Engineer: A histidine flanked by glutamates sits on a helix of our target, a CAP domain-containing protein from Flavobacteriaceae.

The target sequence is: MRLLLVSLIMVFLASSCSPDPIEPTDIPSAINAVEVEHELLGIVNAHRSALGQGDLAFSPVAYEHANDHNDYMVATGSLSHHNFSLRASQISSETNAEFVAENIAKGYSTAAEAFQNWLDSPNHKNTLEDDFTHTAISVKVDDNGTFYYTQLFYR

The starting nanobody is: QVQLQESGGGLVQTGGSLRLSCKASGRTSSIRYMAWSRQAPGKQREFVASIYPSSGFAYYSGSVKGRFTVSRDNAKETVYLQMNDLKPEDSAVYYCAAGVNFGNFVKLSSYDYWGRGTQVTVSS

The two are predicted to dock like this:
Amino acid sequence: MRLLLVSLIMVFLASSCSPDPIEPTDIPSAINAVEVEHELLGIVNAHRSALGQGDLAFSPVAYEHANDHNDYMVATGSLSHHNFSLRASQISSETNAEFVAENIAKGYSTAAEAFQNWLDSPNHKNTLEDDFTHTAISVKVDDNGTFYYTQLFYR
Amino acid sequence: QVQLQESGGGLVQTGGSLRLSCKASGRTSSIRYMAWSRQAPGKQREFVASIYPSSGFAYYSGSVKGRFTVSRDNAKETVYLQMNDLKPEDSAVYYCAAGVNFGNFVKLSSYDYWGRGTQVTVSS
């Protein structure tokens, strides 16, 4: 959706010989849970501090890709690393990152629950604790109130 | 601006308990996380515990984990520090802090506002 000034092209081919378009309802809108995103990043960095590791810096590049992947997971209702190789390649191209990793989760309504789920899984825990420099976390809530989490990491 | 007022300090014997309160006022809706720190004479200020008031998620330094509990009452704009099994090395001025930015809530450098402190003295 694009505003034309930031404009919404989205809307606007409903023209004369067509019926007036009904707003597309084919993909439910998912809303970022921004407070949960920030809290989860804080929790991850607190955990890393306890291990003597540096804070992960927020990356706007990774945030766009994390949001795009959450949109995919919301649309399909699935928990999947679908297209991770493409996301990693794009992040590397845009940031010169040499290594990219990803943690995902679904269904936890708080940052602490999602974090604990990752910490309880050896593969996710290894990613949280690995030698990364940058991260971003997207948390989206679908129309049913289901939370989807994507955290991307790179160095 | 945010203002923080600690209370509940005092003199207690080893093994005793105290509960500290920190009341926030001013632009409290901007607060993202809060912490307790302490400073003993001749020592650097050290992190004790922190909390996200929105969720109640809390973190503790190793020296107090299992003995201290941080909690919140959002209706009163107050966080608490319940201190149990107190030891002489817990004697310090305890400071409340609030962060309004997206920092690391276990690092004191992330905190923007500080209270004036309350003295805790643990006698042998």

How do they meet, numbering each chain sequentially rather than by an antibody scheme?

Analyst: The binder's CDR2 lies against target Glu39, Ile43 and Ala112. Its CDR3 runs from that histidine, His38, along the helix to Asp55 in a loop. All structures, and all gains or losses in binding, are computed rather than measured.

Engineer: Binder Tyr59 grazes target Ala46 and Ala50, while binder Ser110 has no lasting contact. Do Tyr59→Val and Ser110→Tyr together weaken binding?

Analyst: No, predicted binding is far stronger, and this becomes the reference. Val59 makes no lasting contact, but Tyr110 lies against target Asp55 and hydrogen-bonds to it. Binder Arg32 and Tyr52 also reach target His38, with Tyr52 bonding to its backbone. The Asp55 bond plausibly helps, though this mutant cannot separate the two mutations.

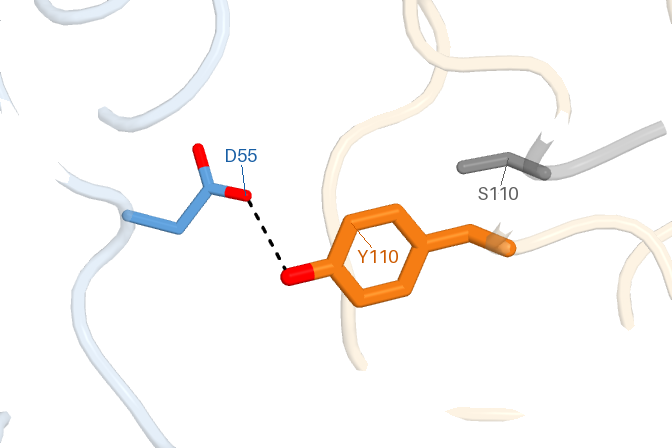
Ser110→Tyr beside target Asp55, with the old side chain gray, the new one orange and the target blue. Here and below, any dashes link polar atoms that lie close in one sampled model; the text counts only contacts that most of the models share.

Engineer: Besides that backbone bond, Tyr52 in CDR2 rests against target His38 and Glu39. Is Tyr52→Leu a stronger binder?

Analyst: No, it is predicted to be far weaker, with no reliable pose. Leucine probably cannot replace the flat ring and its hydroxyl.

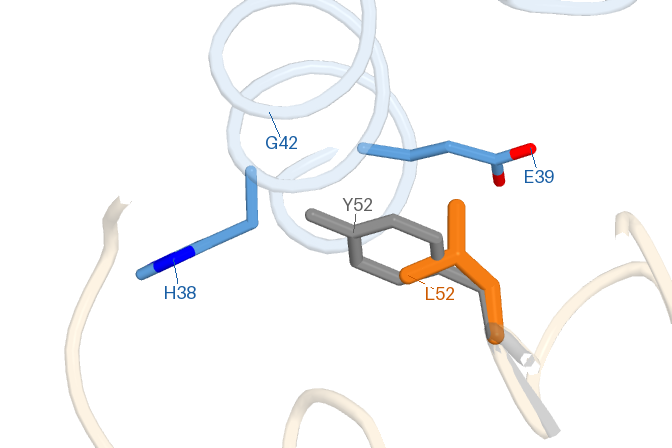
Tyr52→Leu laid onto the reference pose, with target His38, Glu39 and Gly42.

Engineer: Arg32 in CDR1 forms a salt bridge with target Glu35 and touches His38, while Phe105 in CDR3 covers target Gly42 and Ala46. Characterise Arg32→Gln with Phe105→Leu.

Analyst: Greatly impaired binding is predicted, and no dependable pose emerges. Losing either the charge or the ring could be responsible.

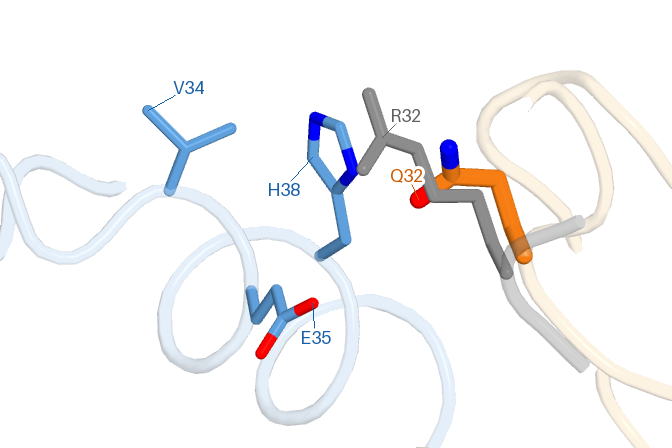
Arg32→Gln with target Val34, Glu35 and His38.

Engineer: Phe57 in CDR2 sits against target Ile43 and Ala112. What is expected of Phe57→Ile?

Analyst: Likely comparable to the reference, which keeps Phe57. Isoleucine only brushes those residues and Glu39, while binder Ser54 gains a hydrogen bond to target Glu39. That bond may offset the looser packing.

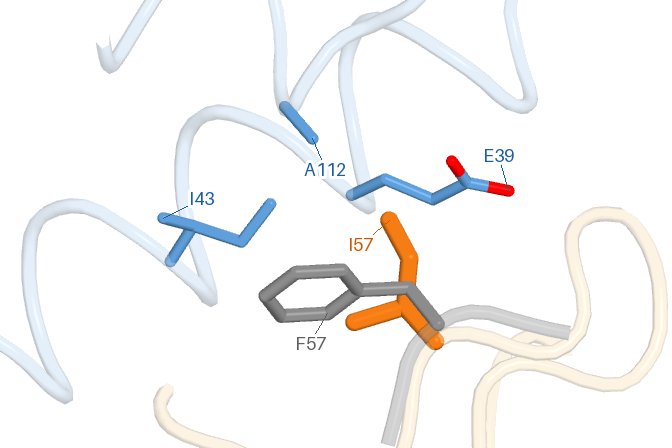
Phe57→Ile with target Glu39, Ile43 and Ala112.

Engineer: Tyr110 in CDR3 both touches and hydrogen-bonds to target Asp55. Does Tyr110→Phe weaken binding?

Analyst: Yes, the modelled binding is far weaker. The ring merely skims Asp55, binder Tyr52 loses target His38, and binder Ser54 loses target Glu35. Only a hydroxyl is removed, so its bond probably helps seat the whole interface.

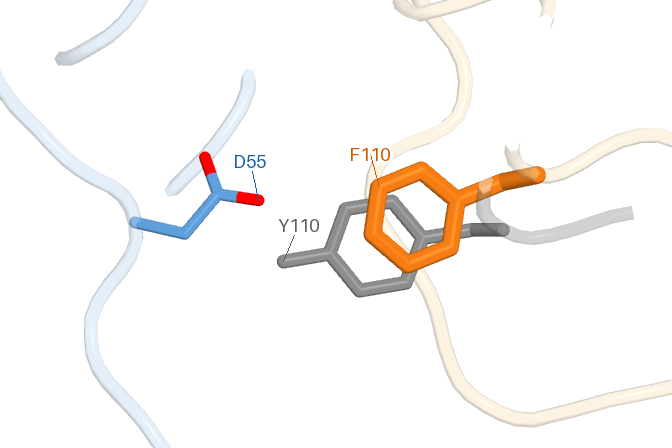
Tyr110→Phe beside target Asp55.

Engineer: In CDR2, Ser55 hydrogen-bonds to target Glu39, and Tyr52 contacts target His38 and Glu39. Is Tyr52→Val with Ser55→Arg stronger?

Analyst: No, it is computed to be far weaker, and its placement is uncertain. Valine may leave a gap, or arginine may crowd a spot suited to serine.

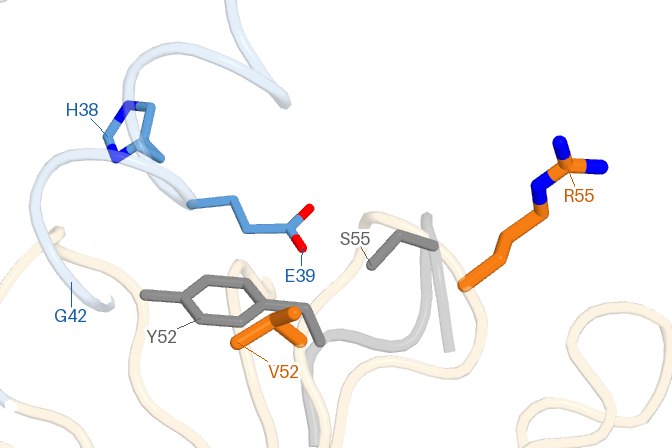
Tyr52→Val and Ser55→Arg laid onto the reference pose, with target His38, Glu39 and Gly42.

Engineer: Characterise Tyr52→Asp, which puts an acid where the ring meets target His38 and Glu39.

Analyst: Severely impaired binding is expected, with no trustworthy pose. Aspartate gives up the ring's surface and is probably repelled by Glu39 too.

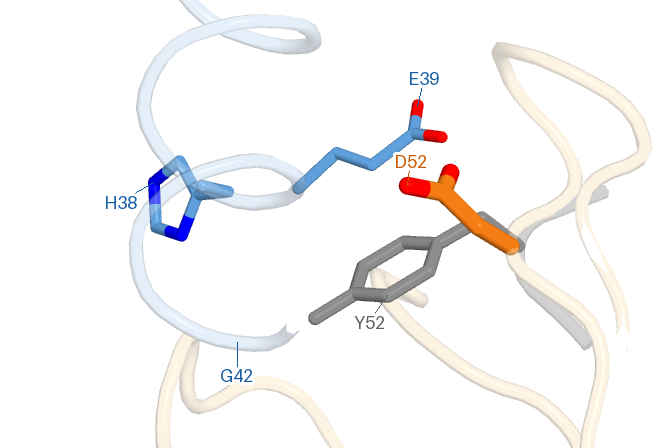
Tyr52→Asp laid onto the reference pose, with target His38, Glu39 and Gly42.

Engineer: What about Tyr52→Lys, with a positive charge at that same contact?

Analyst: Likely much impaired relative to the reference. The binder adopts a different pose, where Lys52 forms salt bridges with target Asp68 and Asp71. Charge complementary to Glu39 is apparently no substitute for tyrosine's shape.

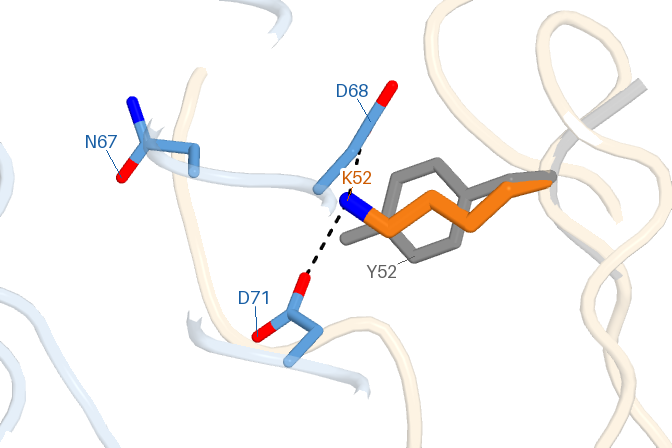
Tyr52→Lys with the old binder laid onto the new pose, beside target Asn67, Asp68 and Asp71.

Engineer: Binder Ser54 touches target Glu35, and binder Phe105 lies over target Gly42 and Ala46. Does Ser54→Gly with Phe105→Tyr weaken binding?

Analyst: Yes, the predicted loss is large, and no convincing pose remains. Glycine may loosen CDR2, or the added hydroxyl may fit poorly against the helix. Neither effect is isolated.

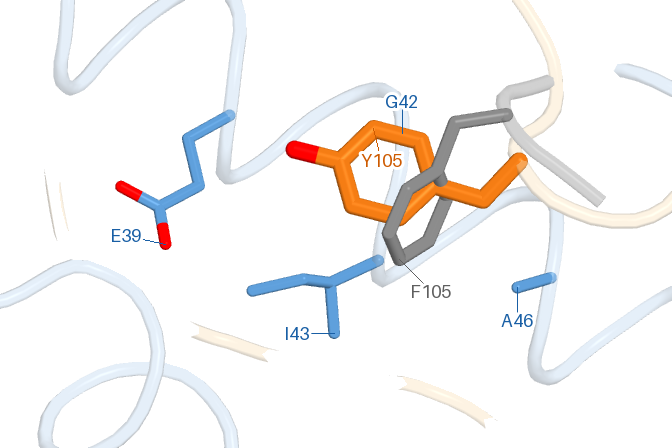
Phe105→Tyr with target Glu39, Gly42, Ile43 and Ala46.

Engineer: In CDR3, Phe102 nestles against target Glu37, His38, Leu41 and Phe58. Binder Asn104 hydrogen-bonds to target Ser49, Asp55 and the Asn45 backbone. Is Phe102→Val with Asn104→Tyr stronger?

Analyst: No, it is predicted to be far weaker and cannot be placed reliably. Valine offers less packing surface, and tyrosine is probably too bulky for asparagine's bonding network. Either might suffice.

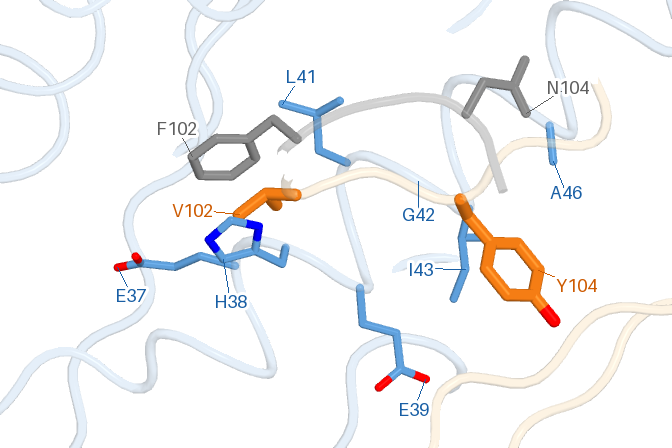
Phe102→Val and Asn104→Tyr laid onto the reference pose, with target residues including His38, Leu41 and Ala46.

Engineer: Characterise Tyr110→Gln, which replaces the ring bonded to target Asp55 with a flexible amide.

Analyst: Heavily impaired binding is predicted. Gln110 holds no lasting contact, and binder Arg32 and Tyr52 lose target His38, although binder Tyr52, Phe57 and Phe102 pick up target Ile43, Phe115 and Glu35, respectively. Taken with phenylalanine's result, this suggests Asp55 needs a donor held in place by a ring.

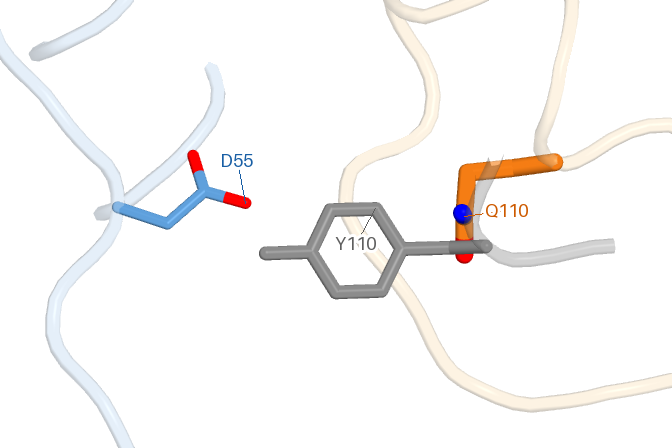
Tyr110→Gln beside target Asp55.

Engineer: Binder Arg32 pairs with target Glu35 and leans on His38. What is expected of Arg32→Val?

Analyst: Likely impaired relative to the reference, though less drastically. Valine still touches His38, so the missing salt bridge is the probable cost.

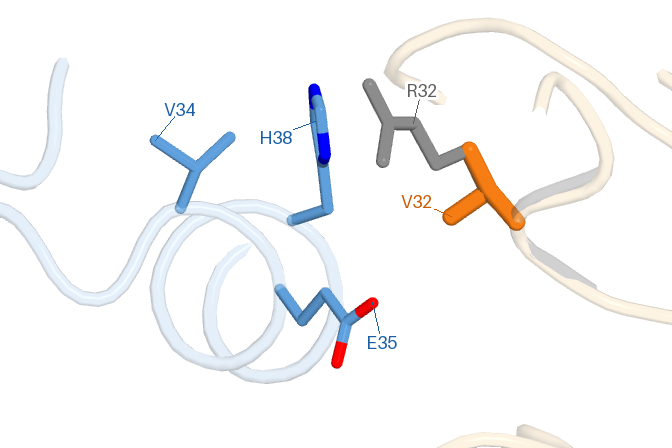
Arg32→Val with target Val34, Glu35 and His38.

Engineer: Val106 in CDR3 rests on target Ala46. Does Val106→Thr weaken binding?

Analyst: No, it is in fact predicted to be stronger, and becomes the reference. Threonine only grazes target Ala46 and Ser49. A similarly sized but more polar side chain may suit this edge, though the contacts don't explain the gain.

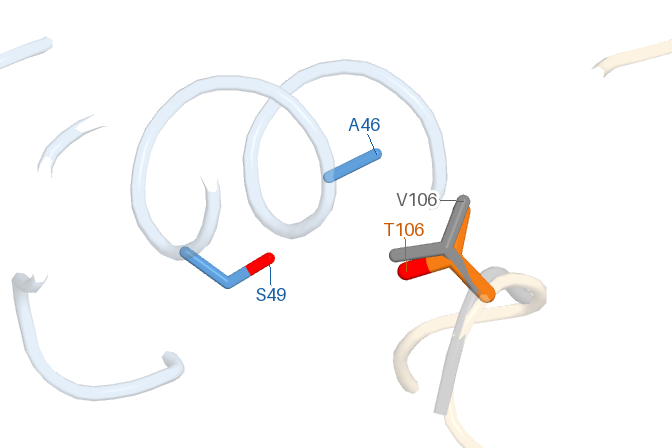
Val106→Thr with target Ala46 and Ser49.

Engineer: Binder Tyr52 still meets target His38 and Glu39, and binder Asn104 bonds to target Asn45, Ser49 and Asp55. Is Tyr52→Asn with Asn104→Tyr stronger?

Analyst: No, computed binding is far weaker, without a credible pose. That agrees with earlier losses involving these positions, but Asn104 has not been changed alone, so its share is unclear.

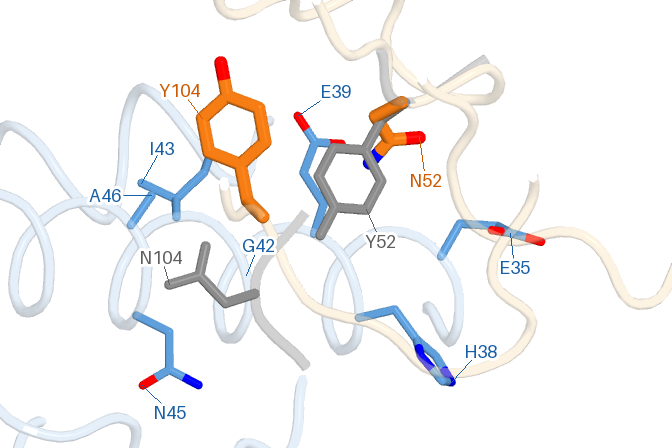
Tyr52→Asn and Asn104→Tyr laid onto the reference pose, with target residues including His38, Glu39 and Asn45.

Engineer: Characterise Phe102→Tyr, at the ring touching target Glu37, His38, Leu41 and Phe58.

Analyst: Improved binding is predicted, and the mutation is kept. Tyr102 retains all those partners but Glu37, while binder Tyr52 loses its packing and backbone bond with target His38, so that bond seems dispensable. The ring probably preserves the fit, but the contacts don't account for the improvement.

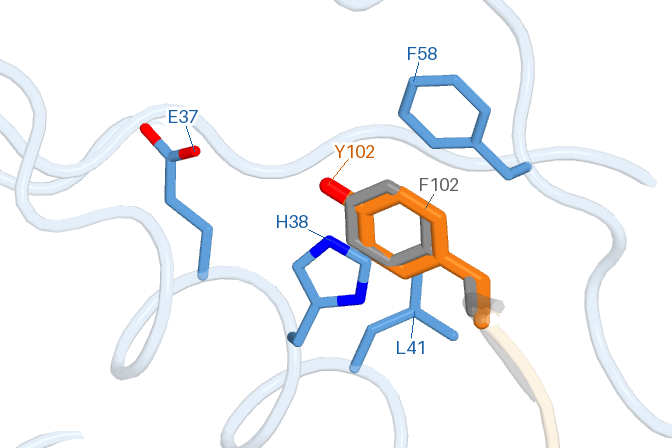
Phe102→Tyr with target Glu37, His38, Leu41 and Phe58.

Engineer: Which design comes out best overall?

Analyst: The one carrying Tyr59→Val, Phe102→Tyr, Val106→Thr and Ser110→Tyr. It has a confidently modelled interface and is predicted to bind far better than the start.

Its sequence is: QVQLQESGGGLVQTGGSLRLSCKASGRTSSIRYMAWSRQAPGKQREFVASIYPSSGFAVYSGSVKGRFTVSRDNAKETVYLQMNDLKPEDSAVYYCAAGVNYGNFTKLSYYDYWGRGTQVTVSS

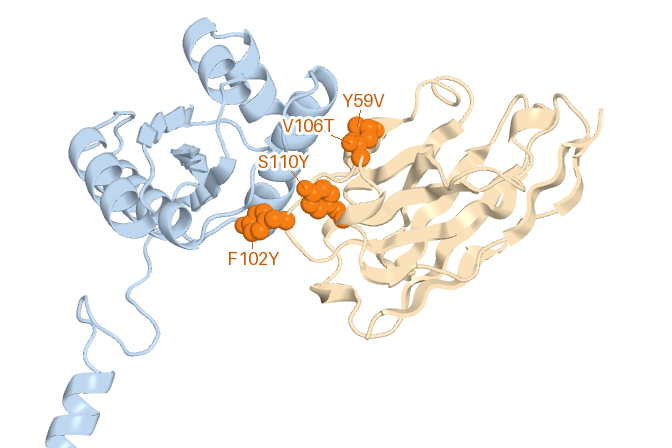
The final complex, with the target pale blue, the binder pale orange and side chains that differ from the start as orange spheres.

Engineer: So what does this target want from a binder?

Analyst: The predictions favor surrounding target Asp55 with hydrogen-bond donors and positive charge, here binder Tyr110, Asn104 and the salt-bridging Lys107. The evidence is clearest at 110, where neither a bare ring nor a flexible amide serves.

Along the helix they favor aromatic binder residues: Tyr52 against target Glu39, tyrosine over phenylalanine at 102 against target His38, Leu41 and Phe58, and probably Phe105 over target Gly42 and Ala46. They also prefer arginine to valine at binder position 32 and threonine to valine at 106, while 57 accepts either phenylalanine or isoleucine.

Avoid replacing binder Tyr52 with aliphatic or charged side chains. Be cautious too with binder Ser54, Ser55, Asn104 and Phe105, although their predicted losses come only from paired mutations.